# Editing a minibinder against the nitrogen regulatory protein PII

The starting design was a 67-residue minibinder that laid its strands and loops against a helical surface of PII from Cyanobacteriota.

Target sequence: MKRIDLFLSERELNRVCRTITAAGAKGYSVMRHVTGMGPSGEISEAMDFSGLGANAHVIVFVEDELLGAVGTALRPLLKRYGGVGFVSSAEPL

Starting binder: PMEFILDDGTLLIADGFDLDAKETRVYKISGGFILIYYPEDGEMILSDEEGSYVYSIDTKEITPINN

Predicted starting complex, target first:
């Protein structure tokens, strides 16, 4: 099975999460108010106060067979919104 | 069926999808593309391994992503 990690703006969470579900993923986890340094620069503390413009980290686990569909659906969103995504291998306990 | 002509002249044909859907839908279409329909936003994304396009239902314009 595969683990997908997405780092993107909270503004885009709704469309990204709907896309993950529509592509056939069983679920996802969201961490909001993530701070750090990304391709678009450092996250502002003032934007974290308002919740607007903050980054989010989305985690999705998919079977190997579903990775193609989910990845193809997410790739245009990452390009359009400036987010990044990573795929790693995972084994259930 | 719905037809899309990409900027390089490629014809994509989408058959059997539901424009009346109220939720985001993903469809396999011709040419190894997928179509992601966003009914709430009035647009579709057409994507394969090489490139992606946005189609606006209101304007019927198709635009590449990340040019």
């Amino acid at each position: 099975m595969k683990r997908i990690d997405l780092f993107l703006s909270e503004r885009e969470l709704n469309r990204v999460c709907r896309t993950i579900t529509a592509a056939g993923a069983k679920g996802y986890s969201v961490m909001r108010h993530v701070t750090g340094m990304g391709p678009s620069g450092e996250i502002s503390e003032a934007m974290d106060f308002s919740g607007l413009g903050a980054n989010a980290h989305v985690i999705v686990f998919v079977e190997d067979e579903l990775l193609g569909a989910v990845g193809t659906a997410l790739r245009p969103l990452l390009k359009r919104y400036g987010g990044v995504g990573f795929v790693s291998s995972a084994e259930p306990l | 069926p719905m037809e899309f002509i990409l900027d390089d002249g490629t014809l994509l044909i989408a058959d059997g999808f539901d424009l009346d859907a109220k939720e985001t839908r993903v469809y396999k279409i011709s040419g190894g593309f997928i179509l992601i329909y966003y009914p709430e936003d009035g647009e579709m994304i057409l994507s394969d391994e090489e490139g992606s396009y946005v189609y606006s239902i209101d304007t019927k314009e198709i635009t590449p992503i990340n040019n």

Binder residues Val26, Ile34, Ile36 and Ile45 covered a patch of small target side chains: Thr19, Ala22, Ala23, Thr72, Ala73 and Pro76. The binder's Tyr38 leaned on target Arg15 and hydrogen-bonded to Thr19, while its Glu40, Asp41 and Glu43 formed salt bridges with target arginines 15, 18 and 80. All structures and binding effects here were computed, not measured.

Each trial edited the current lead, the best design up to that point.

## Trial 1: p.Asp15Glu

Lengthening binder Asp15 to glutamate left predicted binding about the same. Neither loop residue made steady contact with the target. Although hydrogen bonds appeared elsewhere, the starting design remained the current lead.

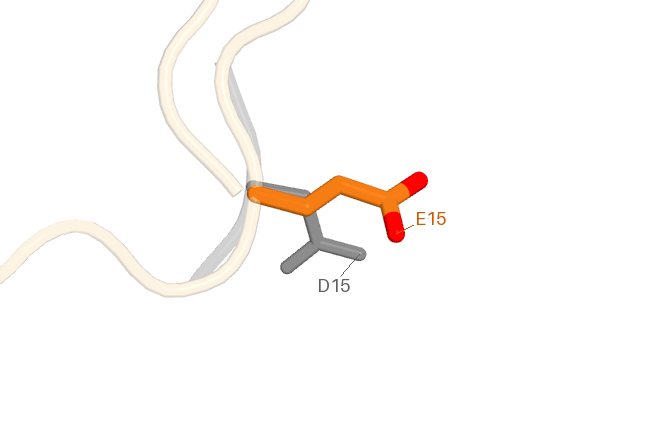
The p.Asp15Glu site, old side chain gray and new orange, with no target residue (otherwise blue) near enough to draw. The close-ups each come from a single predicted structure, whose polar contacts are dashed; some don't hold up in repeat predictions, and the text doesn't count them.

## Trial 2: p.Thr24Val

Valine in place of binder Thr24 was predicted to strengthen binding, and it was kept. Both loop residues rested against target Arg18 and Ala22, so exchanging a hydroxyl for a methyl probably suited their nonpolar surfaces. Elsewhere, binder Ser47 and Asp48 gained hydrogen bonds, while Glu43 lost its salt bridge to target Arg15.

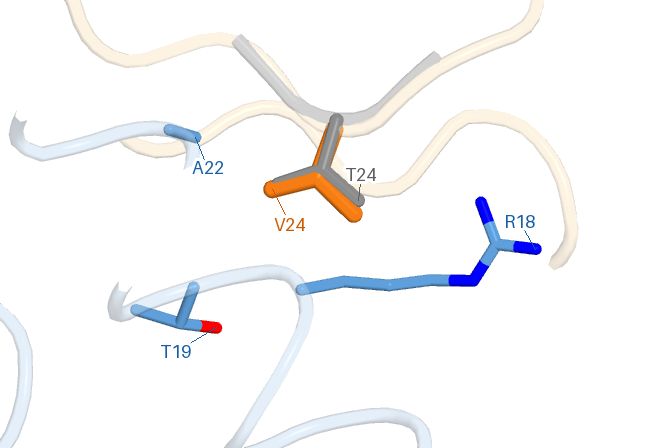
The p.Thr24Val edit beside target Arg18, Thr19 and Ala22.

## Trial 3: p.Arg25Ser

Computed binding went up when binder Arg25 became serine, giving a new lead. Both versions of this strand residue only grazed target Ala22, though binder Ile65 gained contact with target Pro76. Removing a positive charge near an arginine-rich surface may have helped.

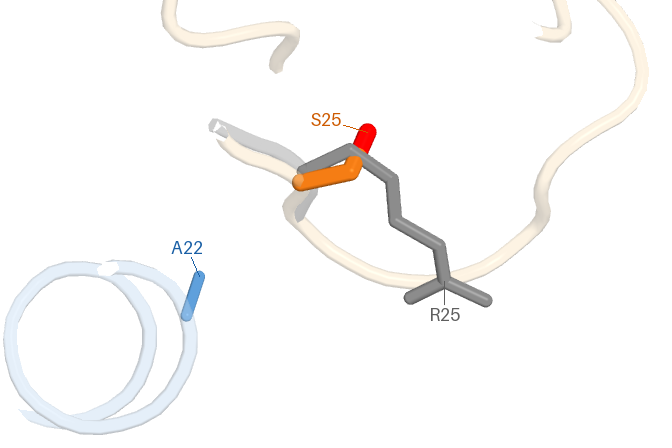
The p.Arg25Ser edit near target Ala22.

## Trial 4: p.Ser52Tyr

Replacing binder Ser52 with tyrosine was predicted to weaken binding. The serine sat on a strand against target Pro76, and tyrosine reached Lys79 as well. The ring may have been too bulky for this spot, despite the added contact. Serine stayed.

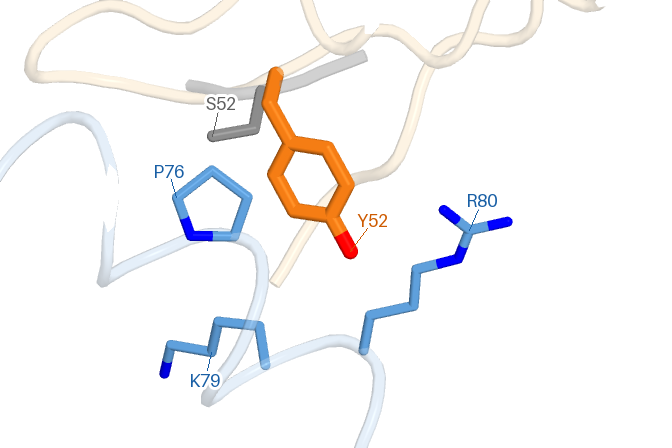
The p.Ser52Tyr edit with target Pro76, Lys79 and Arg80.

## Trial 5: p.Asn66Asp

Turning binder Asn66 into aspartate made little difference to computed binding and was not adopted. The loop asparagine lay against target Lys79, whereas aspartate hardly reached it. Opposite charges alone did not produce a salt bridge.

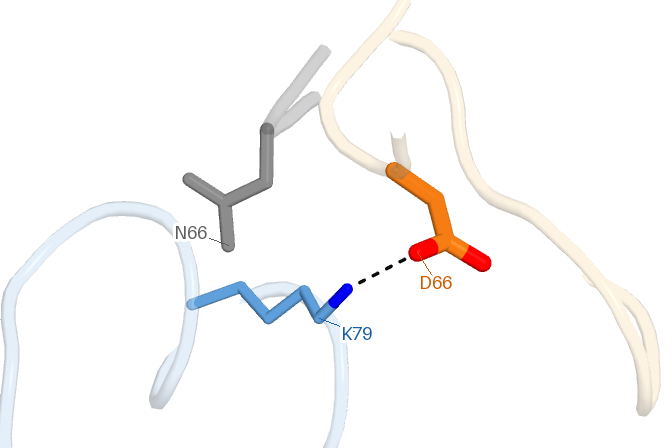
The p.Asn66Asp edit near target Lys79, with the old binder laid onto the new pose.

## Trial 6: p.Ser52Ile

Isoleucine at binder position 52 was predicted to destabilize the complex and was dropped. Like tyrosine, it touched target Lys79 as well as Pro76. Binder Ile65 lost contact with both, and Ser47 lost its hydrogen bond, suggesting that a larger residue here disturbed its neighbors.

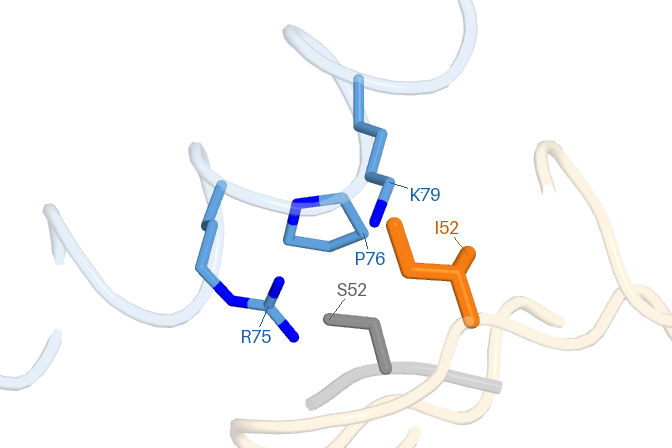
The p.Ser52Ile edit among target Arg75, Pro76 and Lys79.

## Trial 7: p.Glu40Gln

With glutamine replacing binder Glu40, computed binding went down, so glutamate stayed. It only brushed target Asn14 in the current lead, and glutamine only brushed Arg18. However, this loop glutamate had paired with target Arg18 in the starting design, so lost charge attraction is a plausible cause.

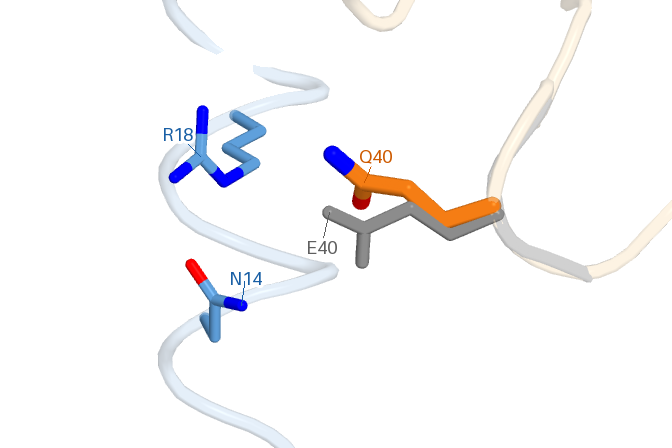
The p.Glu40Gln edit with target Asn14 and Arg18.

## Trial 8: p.Ile34Leu

Swapping binder Ile34 for leucine was predicted to stabilize the complex, and the edit carried forward. This strand residue's contacts shifted from target Thr72 and Ala73 to Ala69 and Thr72. Leucine is the same size but branches farther from the backbone, which may have fitted the helix better.

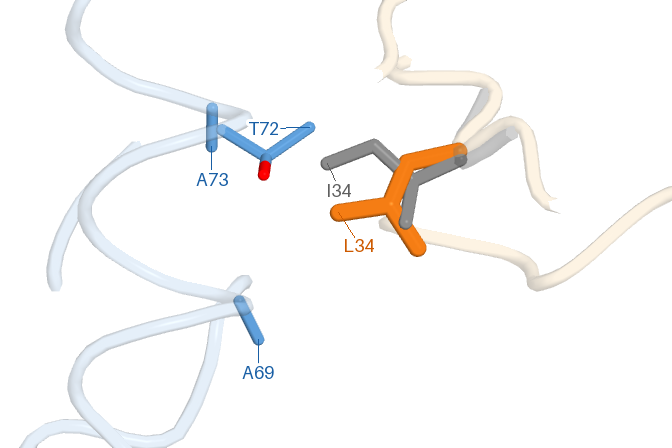
The p.Ile34Leu edit against target Ala69, Thr72 and Ala73.

## Trial 9: p.Ile65Met

Methionine at binder position 65 lowered computed binding and was set aside. The loop isoleucine had spanned target Pro76, Lys79 and Arg80, and methionine let go of Lys79. A branched, less flexible side chain probably filled this space better.

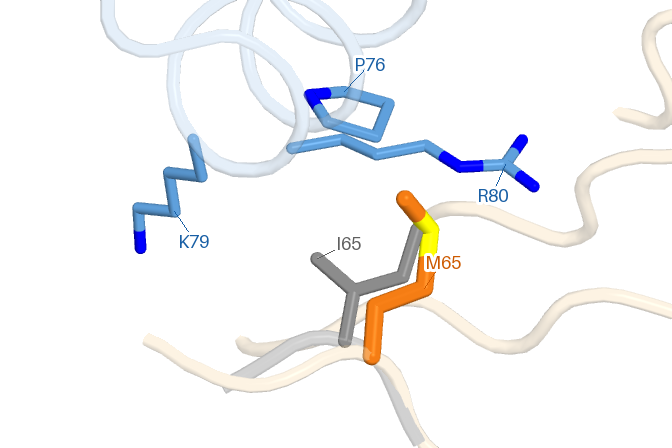
The p.Ile65Met edit beside target Pro76, Lys79 and Arg80.

## Trial 10: p.Ser47Ala

Trimming binder Ser47 to alanine was predicted to strengthen binding, and this became the current lead. Serine had touched target Thr72 and Pro76 from its strand and hydrogen-bonded to the Thr72 backbone, while alanine merely skimmed both. The contacts do not explain the gain, though burying a hydroxyl can cost more than its hydrogen bond repays.

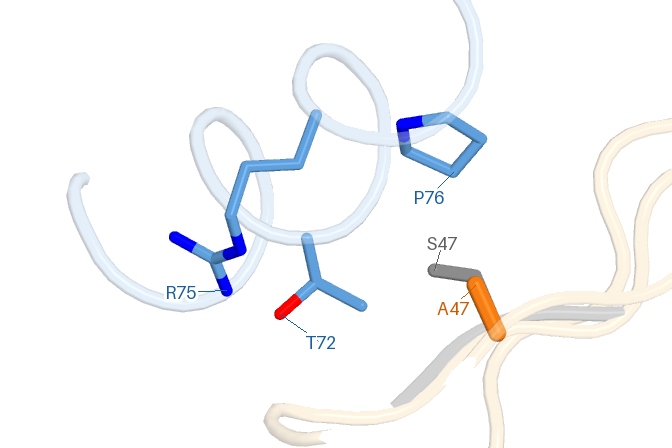
The p.Ser47Ala edit with target Thr72, Arg75 and Pro76.

## Trial 11: p.Asp48Tyr

Computed binding fell when binder Asp48 became tyrosine, so aspartate was retained. It lay in a loop at the fringe of target Thr72 and Arg75, whereas tyrosine grazed only Thr72. Losing a compact acid near that arginine may have mattered.

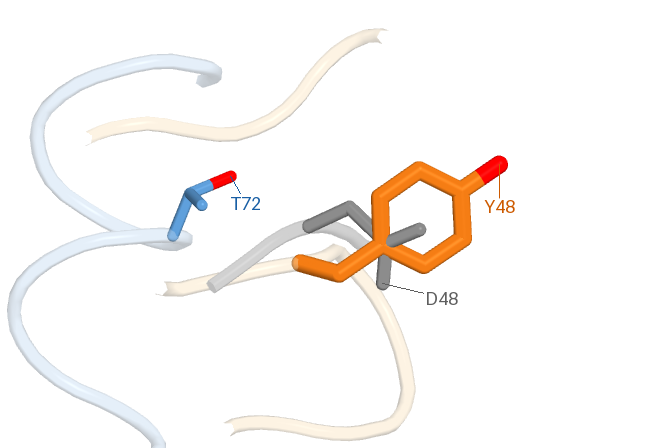
The p.Asp48Tyr edit near target Thr72.

## Trial 12: p.Leu34Gln and p.Asn67Met

Glutamine at binder position 34 and methionine at 67 were together predicted to weaken binding, and neither was kept. Glutamine preserved leucine's contacts and added a hydrogen bond to the backbone of target Ala69. Binder residue 67 scarcely met target Lys79 in either form. A polar group in the nonpolar patch may have been costly, but the two effects cannot be separated.

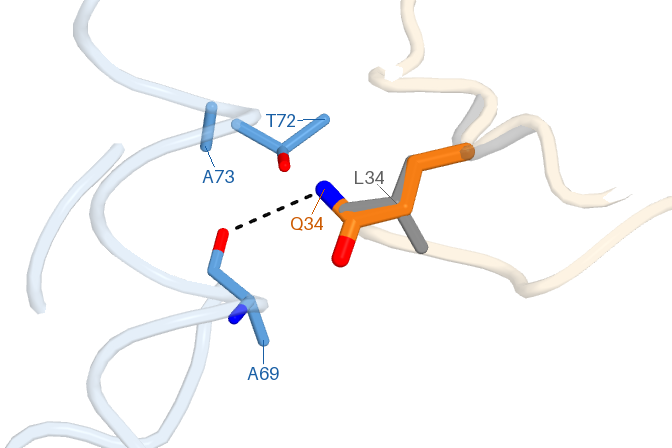
The p.Leu34Gln edit against target Ala69, Thr72 and Ala73.

## Trial 13: p.Asp48Glu

Extending binder Asp48 to glutamate was predicted to destabilize the complex severely, and the lead stood. Aspartate had lightly touched target Thr72 and Arg75, but the variant could not be placed reliably, leaving its contacts unknown. Since the charge was unchanged, side-chain length seemed to matter here.

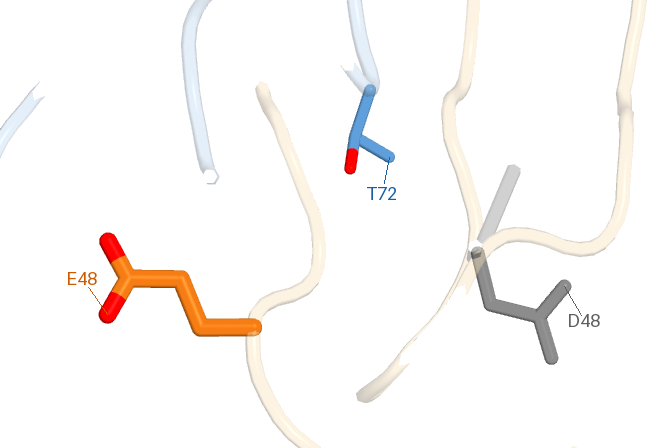
The p.Asp48Glu edit near target Thr72, with the variant laid onto the earlier design's pose.

## Trial 14: p.Ser25Glu

Computed binding dropped sharply with glutamate in place of binder Ser25, so serine remained. Only a faint contact with target Ala22 disappeared, too little to explain the loss. As serine also outperformed arginine, this position may prefer a small, neutral residue.

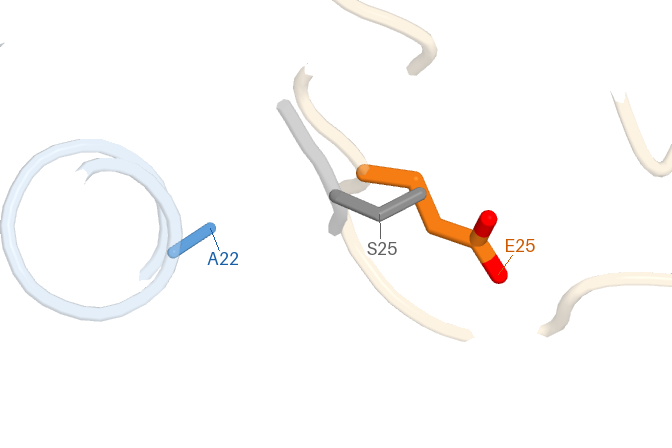
The p.Ser25Glu edit with target Ala22.

## Trial 15: p.Asp41Ser

Changing binder Asp41 to serine was predicted to weaken binding, and the edit was discarded. The loop aspartate had formed a salt bridge with target Arg15, which serine hardly touched. The missing charge pair was the likely cause.

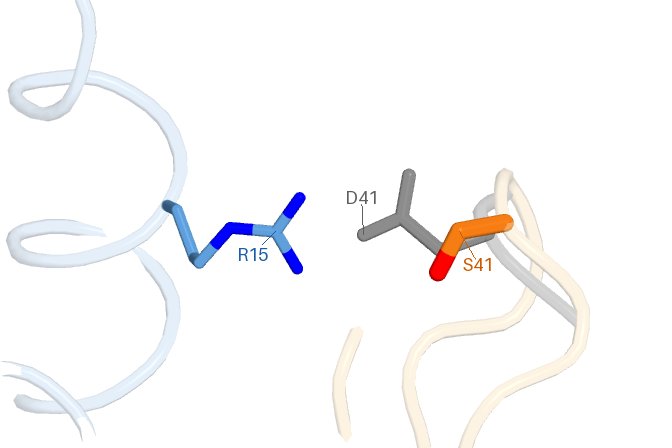
The p.Asp41Ser edit beside target Arg15.

## Trial 16: p.Glu23Trp

Tryptophan in place of binder Glu23 sent computed binding far down and was not retained. The loop glutamate had formed a salt bridge with target Arg18, whereas the variant had no dependable pose. Lost charge, added bulk or both could have been responsible.

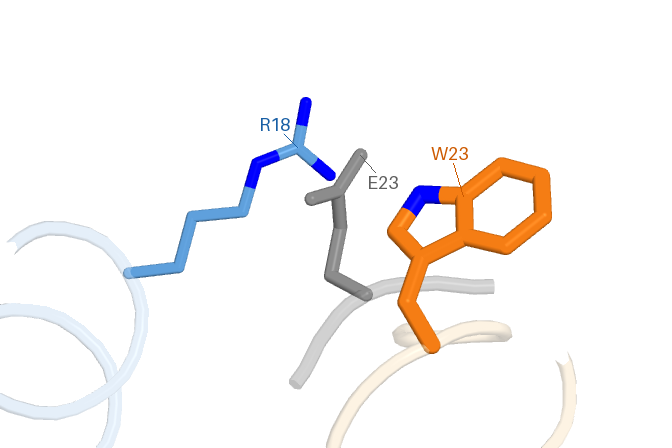
The p.Glu23Trp edit near target Arg18, with the variant laid onto the earlier design's pose.

## Trial 17: p.Tyr38Asn

Shrinking binder Tyr38 to asparagine was predicted to weaken binding greatly, so tyrosine stayed. From its strand, it had lain along target Arg15 and hydrogen-bonded to Thr19. Asparagine, apparently too short for either role, only brushed Arg15. Binder Glu40 also lost a salt bridge to target Arg18.

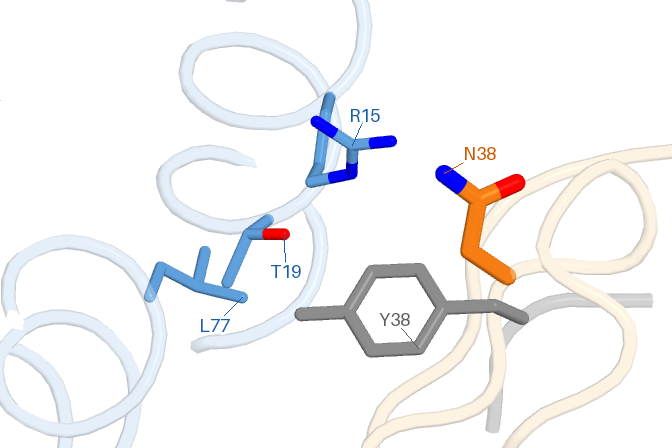
The p.Tyr38Asn edit among target Arg15, Thr19 and Leu77.

## Trial 18: p.Gly42Arg

Predicted binding held about level when binder Gly42 became arginine, and the current lead was unchanged. Neither residue at this strand position steadily contacted the target, which may be why so large a change was tolerated.

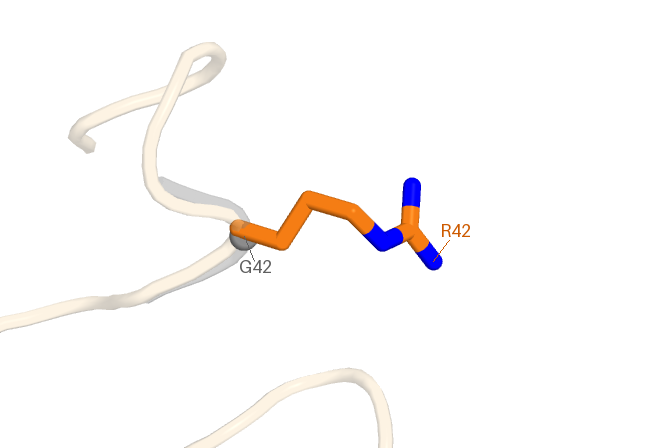
The p.Gly42Arg site, with no target residue close enough to draw.

## Trial 19: p.Gly31Lys and p.Gly51Lys

Lysines replacing binder Gly31 and Gly51 were together predicted to stabilize the complex, and both were kept. Neither loop position made steady target contact before or after, but the backbone of binder Glu49 gained a hydrogen bond to target Arg75. A change in loop shape or stiffness might account for this, though neither edit can be credited alone.

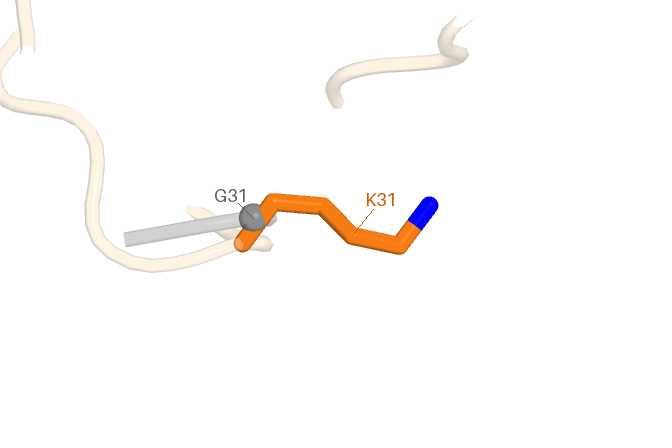
The p.Gly31Lys site, with no target residue within drawing range.

## The final design

The trial 19 design was the best overall, with predicted binding far stronger than the start's. It carried p.Thr24Val, p.Arg25Ser, p.Gly31Lys, p.Ile34Leu, p.Ser47Ala and p.Gly51Lys.

Final binder: PMEFILDDGTLLIADGFDLDAKEVSVYKISKGFLLIYYPEDGEMILADEEKSYVYSIDTKEITPINN

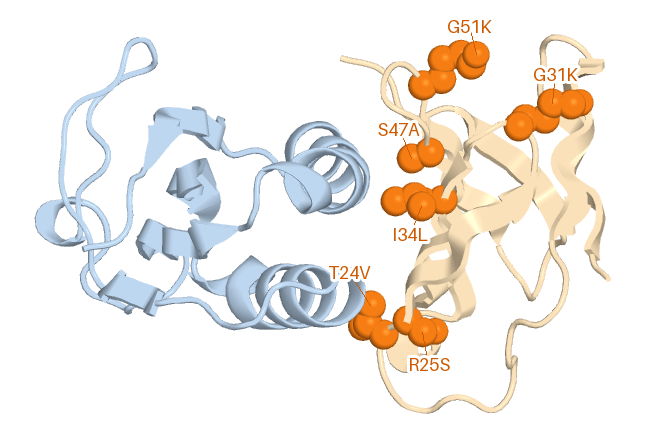
The final complex, with the target pale blue, the binder pale orange and side chains that differ from the start as orange spheres.

## What PII wants from a binder

The predictions favored a nonpolar center over the target's small helical residues. Binder Val24 and Val26 covered target Ala22, while binder Leu34, Ile36 and Ile45 followed the target helix from Ala69 to Pro76. The binder's Val54 and Ile65 lay against target Arg80, with isoleucine preferred to methionine at 65. Binder Tyr38 supplied both a ring for target Arg15 and a hydrogen bond to Thr19.

Around that center, the models favored acids facing arginines: binder Glu23 and Glu40 toward target Arg18, and binder Asp41 toward target Arg15. Binder Glu43 paired with target Arg80 but was never varied.

Small side chains did best at binder Ser25, Ala47, Asp48 and Ser52. The predictions argued against enlarging these, shortening Tyr38 or removing the acids at the rim, and an extra contact or hydrogen bond was no guarantee of stronger computed binding.